# Designing a minibinder for a Sulfuricurvum CZB domain-containing protein

The target is a CZB domain-containing protein from unclassified Sulfuricurvum.

Target sequence: MFKSNAYKSIVNGEKETEFSDHHNCRLGQWYDGGVGHDRFGHLGSFKPMEKPHEVVHKMVHTNMVFIEGEDRSIEHQEEVLNNFKTMEDASHELFGLLDNLIKESEDDLMKRANLA

Starting binder sequence: MSLKKVIRFFYRIILKFSPYLDQELAKNLFDDFENIVKKAVKNGEKDSKKQFKKFKKMIKKELKFAEKKTGENLDDFLDDLDDKFDKFEKDN

This is the structural model for those sequences.
């Protein structure tokens, strides 16, 4: 999608983990009290994003602990890979819900703009 | 190219990537987008190519301002957007 999206790459479950916490902070800000909450919090696809968002955050945090805990990432390779895959699956769910939010909100936009 | 199609194109871009942007930037993008839409409808604007250029200019201005303010490098994102803009113009 867009290249400055090292943040998006992490959410999309690419094989690099160095940007994970920053993306989670922005997605969390968007969801909890930011633009997402304020503009889209009433839509049906919004609340279901909470669980996959929590999963992404947890998997990122768990993998960061392994990487930062000395050289233990080698000992935990299978766990890191499984967590990365779980994060990847949660990210795909988030994208699907975001696509649904787009559809749900477009009718409101066109109505407000007198373009319906 | 219709005005509705242009509006949908840019709205989907802003919304889809807003969770991964700085929230002040995301808010400014939505606010500026809706102001441009409001003015276009109020003025009866029919030139969708003119509106496409306005949205393009607005998005690039906001991203460059945010890059300058935060120090975050958004060059790859801007390049990706240019590719999307060129593809939309080619297809429509």
């Amino acid at each position: 999608m867009f290249k400055s999206n090292a943040y998006k790459s992490i959410v999309n479950g690419e094989k690099e983990t160095e940007f994970s916490d920053h993306h989670n902070c922005r997605l969390g800000q968007w969801y909890d009290g930011g633009v997402g909450h304020d503009r889209f919090g009433h839509l049906g696809s919004f609340k279901p994003m909470e669980k996959p968002h929590e999963v992404v955050h947890k998997m990122v945090h768990t993998n960061m602990v392994f990487i930062e805990g000395e050289d233990r990432s080698i000992e935990h390779q299978e766990e890191v890979l499984n967590n990365f895959k779980t994060m990847e699956d949660a990210s795909h769910e988030l994208f699907g819900l975001l696509d649904n939010l787009i559809k749900e909100s477009e009718d409101d936009l066109m109505k407000r703009a007198n373009l319906a | 190219m219709s005005l509705k199609k242009v509006i949908r194109f840019f709205y989907r871009i802003i919304l889809k990537f807003s969770p991964y942007l700085d929230q002040e930037l995301a808010k400014n993008l939505f606010d500026d987008f809706e102001n441009i839409v409001k003015k276009a409808v109020k003025n009866g604007e029919k030139d969708s190519k003119k509106q496409f250029k306005k949205f393009k200019k607005m998005i690039k201005k906001e991203l460059k301002f945010a890059e300058k303010k935060t120090g975050e490098n958004l060059d790859d994102f801007l390049d990706d957007l240019d590719d999307k803009f060129d593809k939309f113009e080619k297809d429509n």

All structures and binding effects described here are computed predictions, not measurements.

## Helix 1 and the target's nonpolar surface

Are the binder substitutions L15I and K16I predicted to disrupt association with the target? No, association is promoted. At position 15, isoleucine keeps leucine's contact with target F40 but loses target I102. At position 16, a salt bridge to target D99 gives way to packing against target F2 and I102. Covering this nonpolar surface may be worth more than the charge pair, though the step does not separate the two substitutions. Both are carried forward in what is now the current lead.

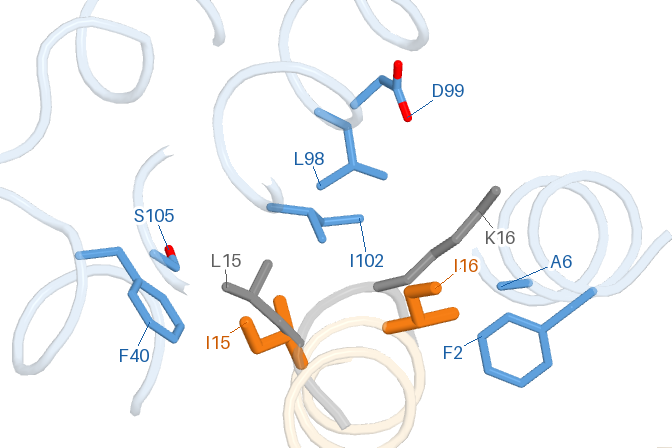
L15I and K16I near target F2, F40, D99 and I102, with old side chains gray, new ones orange and target residues blue. These views use one predicted model apiece and draw its polar contacts as dashes; the text goes by what most predictions agree on, which may be fewer bonds.

## The central patch and its surroundings

Is predicted binding gained or reduced with F30W and F77I? Greatly reduced, and the complex can no longer be modelled with confidence. Binder F30, on helix 2, rests against target V35, R39 and F40, while F77, on helix 4, only grazes target N5 and S9. The larger tryptophan ring may be a poor fit for that patch, but there is no reliable structure to check.

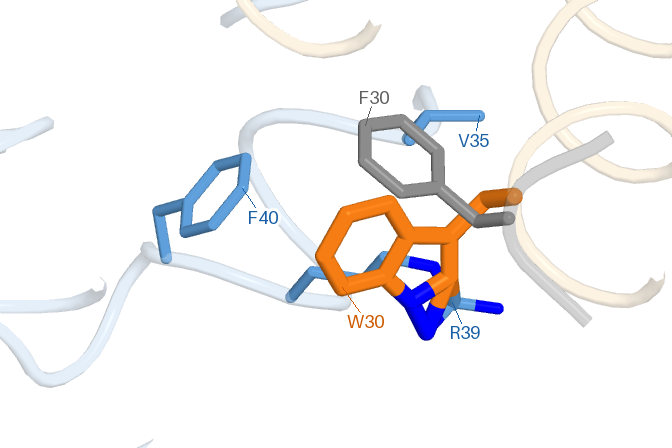
F30W beside target V35, R39 and F40.

Is the F77L and D80E variant expected to bind worse than the current lead? No, it is about equivalent. Both positions lie on helix 4 and start with only glancing contacts. L77 makes no consistent contact, and E80 just brushes target K3, suggesting that this edge contributes little. Neither substitution is kept.

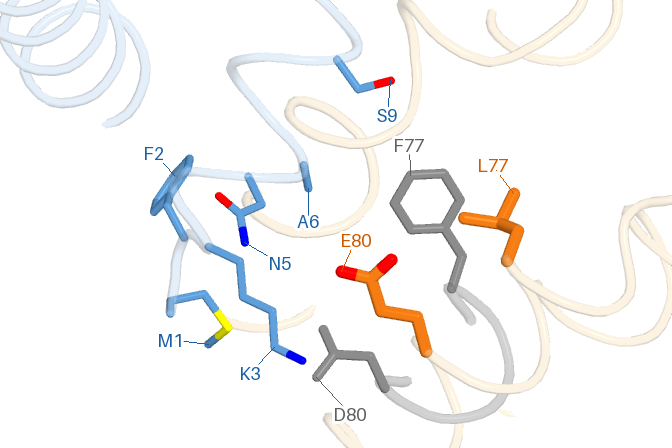
F77L and D80E near target F2, K3, N5 and S9.

Would P19M with F30W be a predicted improvement on the current lead? No, it is a large setback, with no dependable binding arrangement. Binder P19, late in helix 1, lies against target L27 and W30, so two nonpolar contact sites change at once. Because F30W is present again, the result says little about methionine itself.

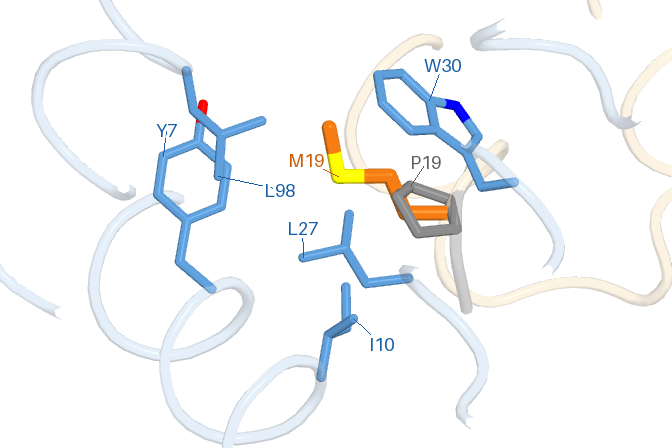
P19M near target L27, W30 and L98.

Do I16V and E34Y leave modelled binding intact? No, they impair it severely. The shorter V16 gives up packing on target I102 and only skims target F2. On helix 2, Y34 still touches target L109, but a neutral ring cannot replace glutamate's salt bridges to target R39 and R112. Either loss could account for the decline.

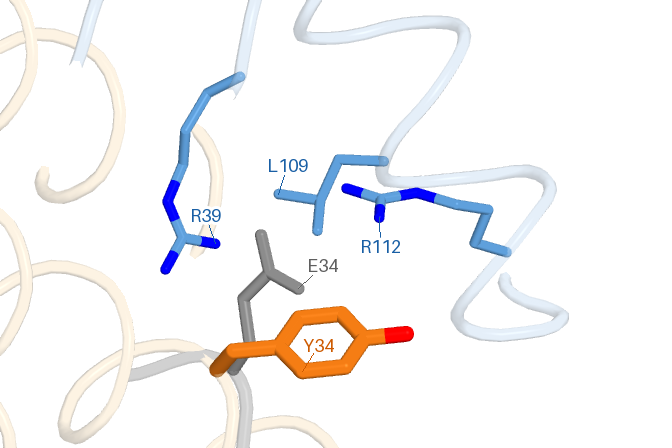
E34Y beside target R39, L109 and R112.

Do F30W, E34V and K84I disrupt the predicted association? Yes, so heavily that the binder has no reliable placement. Valine removes the charge that pairs with target R39 and R112, tryptophan enlarges the neighboring ring, and isoleucine replaces a helix 4 lysine that touches target F2. Their separate effects cannot be told apart.

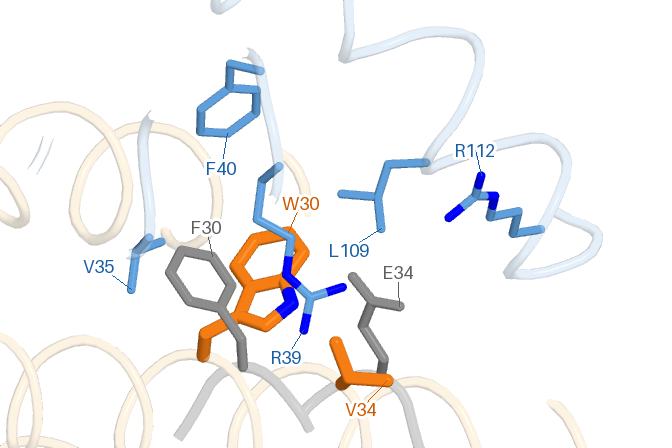
F30W and E34V near target V35, R39, F40, L109 and R112.

Is computed binding gained or reduced with P19L, Y20N and K27N? Gained. Binder L19 packs against target W30 and L98, where proline met L27 and W30. N20 preserves the hydrogen bond to target R26, which uses the binder's backbone and so needs no tyrosine ring. On helix 2, K27 only grazes target V35 and R39, whereas N27 hydrogen-bonds to R39.

Leucine's longer reach and a neutral partner for the arginine are both plausible benefits, though neither is tested alone. All three substitutions join L15I and K16I in the current lead.

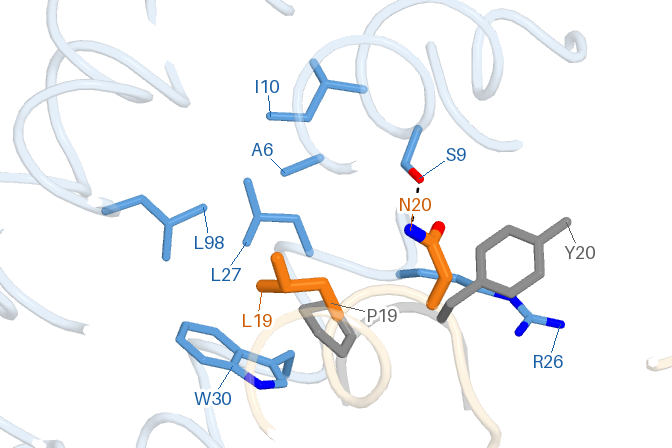
P19L and Y20N near target R26, L27, W30 and L98.

## The target's C-terminal end and the central patch

Is the K4R and K84Q variant predicted to bind worse than the current lead? Yes, it is worse. Binder K4, early in helix 1, packs on target L115 and hydrogen-bonds to its backbone. Arginine keeps that bond but packs on target A116 instead. Q84 touches target F2, which K84 no longer steadily reaches in the current lead. These small changes do not clearly explain the decline.

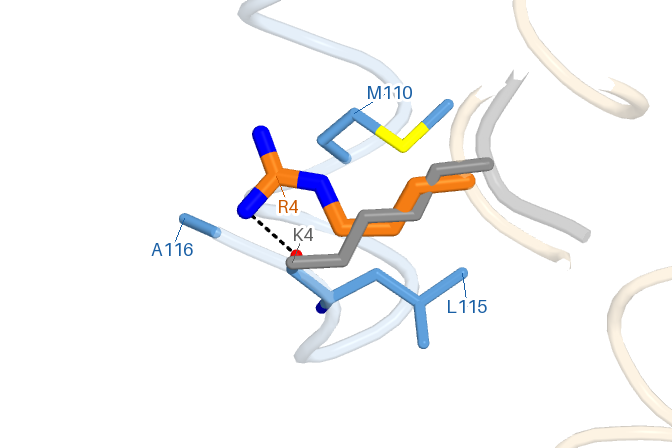
K4R beside target M110, L115 and A116.

Do the predictions make K4R, F30I and K42R an improvement? No, they mark a large decline. Binder I30 retains target R39 and F40 but loses V35, perhaps for want of a broad, flat ring. R4 leaves target L115 for salt bridges with E106 and D107, while R42, on helix 2, gains hydrogen bonds to the backbone of target R112 and A113. The binder shifts, and its I7 and R8 lose target M110. The new polar contacts apparently do not compensate.

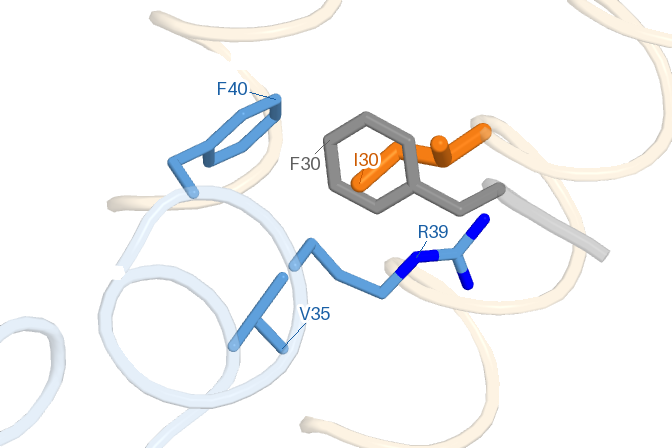
F30I beside target V35, R39 and F40.

Is predicted binding left intact by K4R, N35A and K42R? No, it is badly impaired. Binder R4 packs on target M110 and loses both interactions with L115. Helix 2 positions 35 and 42 have no consistent target contact before or after. Farther away, binder L19 loses target L98, and binder E72 loses its salt bridge to target R26. These losses may matter, but their cause is unclear.

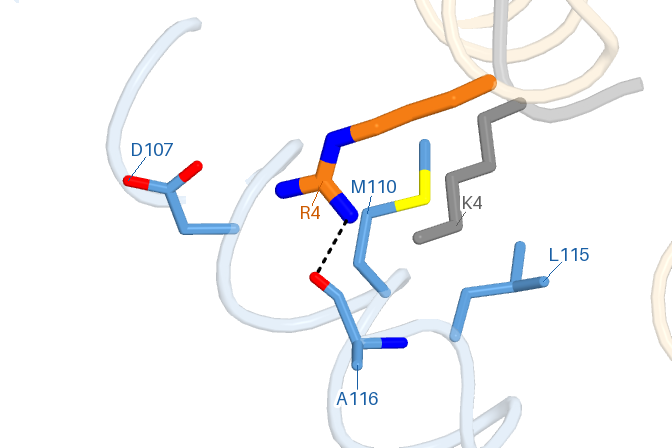
K4R near target D107, M110, L115 and A116.

Are L3F and F30I expected to disrupt association? Yes, severely. Binder F3 reaches target M110, which L3 does not, but binder R8 loses that residue and K4 loses target L115. I30 again misses target V35, and binder K38 comes close to the like-charged target R112. The added ring seems to replace existing packing more than it adds to it.

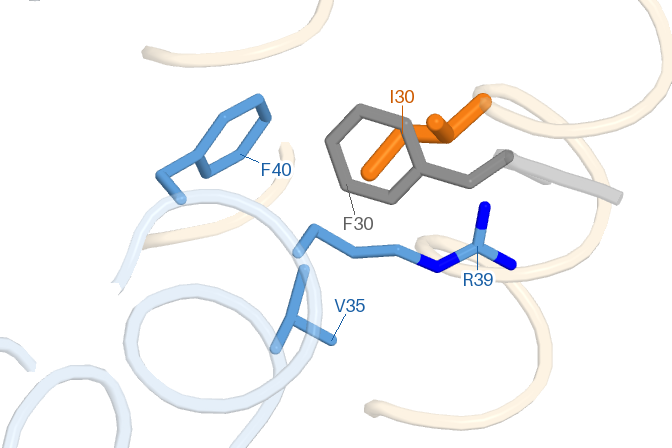
F30I near target V35, R39 and F40.

Is modelled binding gained or reduced with Q23P, F30I and K42R? Sharply reduced. Binder Q23, on helix 2, packs on target W30 and V35 and hydrogen-bonds to the V35 backbone. Proline cannot donate that bond and hardly reaches V35, which I30 also misses. R42 bonds to the backbone of target A113, but the binder shifts and its K4 loses target L115. Weakening two contacts to V35 may loosen the center of the interface.

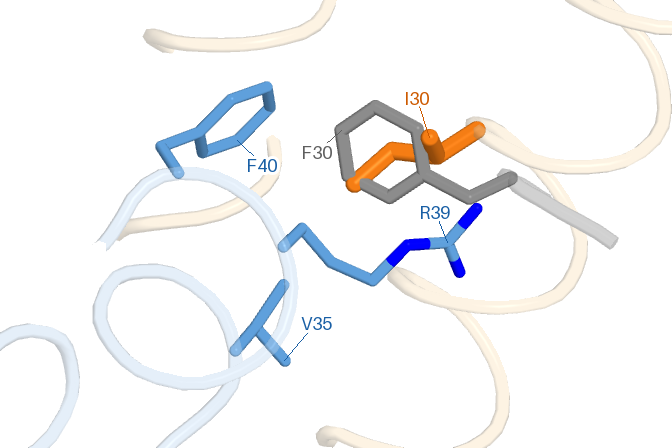
F30I with target V35, R39 and F40.

Is the K4R, K38I and K84Q variant computed to bind worse than the current lead? Yes, it is worse. Binder I38, on helix 2, adds packing on target L109 and A113, and Q84 adds target M1 and F2. However, R4 trades target L115 for a salt bridge to E106, the binder shifts, and its R8 loses target D107 and M110. Rearranging helix 1 may cost more than the new contacts return.

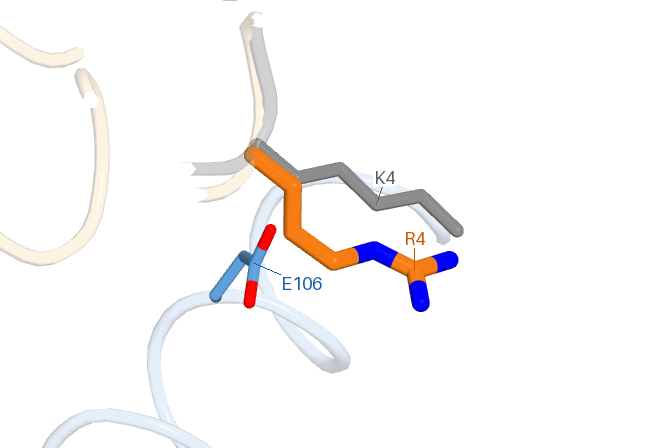
K4R beside target E106, with the old binder overlaid on the new pose.

Is the K4R, K42R and K84Q variant a predicted improvement on the current lead? No, it is a setback. Binder R4 loses target L115 and only brushes M110 and A116. R42 finds no lasting partner, while Q84 again touches target F2. Every arginine variant at position 4 gives up lysine's packing on L115, a possible shared cause, although K4R never appears alone.

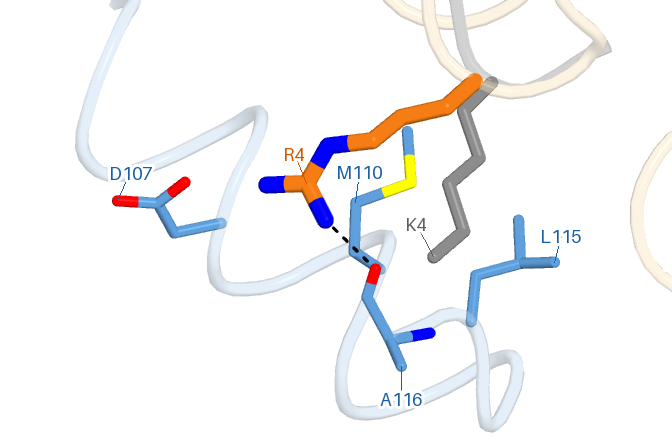
K4R among target D107, M110, L115 and A116.

Do F30W and E34D leave expected binding intact? No, they impair it greatly. Here binder W30 does pack on target V35, R39 and F40, but binder Q23 loses its packing on V35 and N27 loses its bond to R39. The larger ring may crowd its neighbors. D34 keeps the salt bridge to target R39 but loses R112 and L109, which suggests that length matters along with charge.

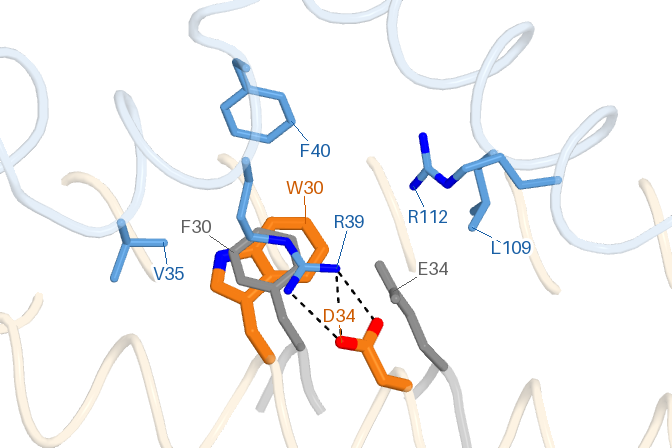
F30W and E34D beside target V35, R39, F40, L109 and R112.

Do Q23P and F30I disrupt the modelled association? Yes, heavily. Binder P23 loses glutamine's hydrogen bond and its packing on target W30, and I30 loses target V35. The binder shifts, pulling its K4 off target L115 and its I7 off target M110. The earlier variant with this pair also fares far worse than the current lead, so the decline does not require K42R.

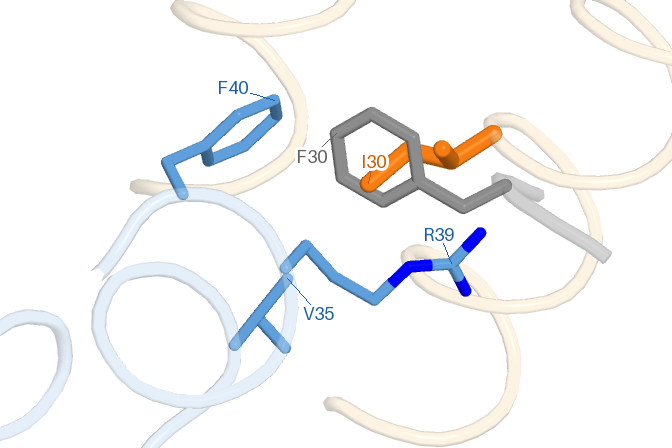
F30I next to target V35, R39 and F40.

## The interface as a whole

The best design is the one from step 7, carrying L15I, K16I, P19L, Y20N and K27N. It is predicted to bind far better than the starting design, with a confidently modelled interface.

Its sequence is: MSLKKVIRFFYRIIIIFSLNLDQELANNLFDDFENIVKKAVKNGEKDSKKQFKKFKKMIKKELKFAEKKTGENLDDFLDDLDDKFDKFEKDN

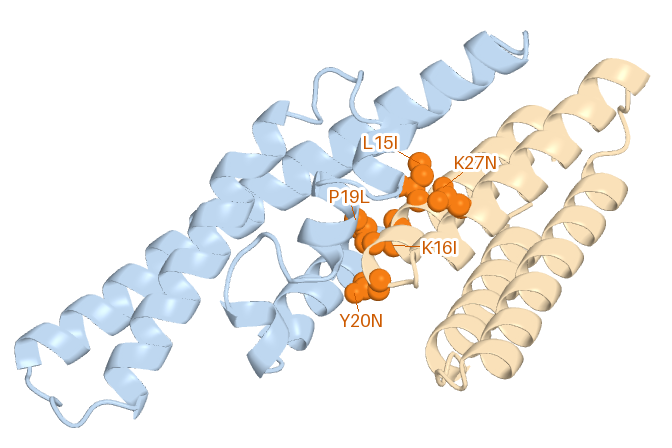
The whole final complex, with the target pale blue, the binder pale orange and side chains that differ from the start as orange spheres.

On binder helix 1, the predictions favor aliphatic side chains: I15 and I16 over target F40 and I102, and L19 against target W30 and L98. Binder I7 and Y11 extend the packing to target M110 and L109, while R8 and R12 pair with the acidic patch at target E106 and D107. Lysine is preferred at position 4, against target L115.

On binder helix 2, they favor phenylalanine at position 30, spanning target V35, R39 and F40, and a hydrogen-bond donor such as Q23 for the target's V35 backbone. Target R39 is well served by neutral or acidic partners, namely binder N27, D31 and E34, with the glutamate long enough to reach target R112 too.

The predictions disfavor variants with tryptophan or isoleucine at binder position 30, a shorter or uncharged residue at 34, proline at 23, or arginine at 4. Each was tried only in combination, so these are patterns rather than isolated effects. New contacts at the edges bring no predicted gain when established ones are lost along the way.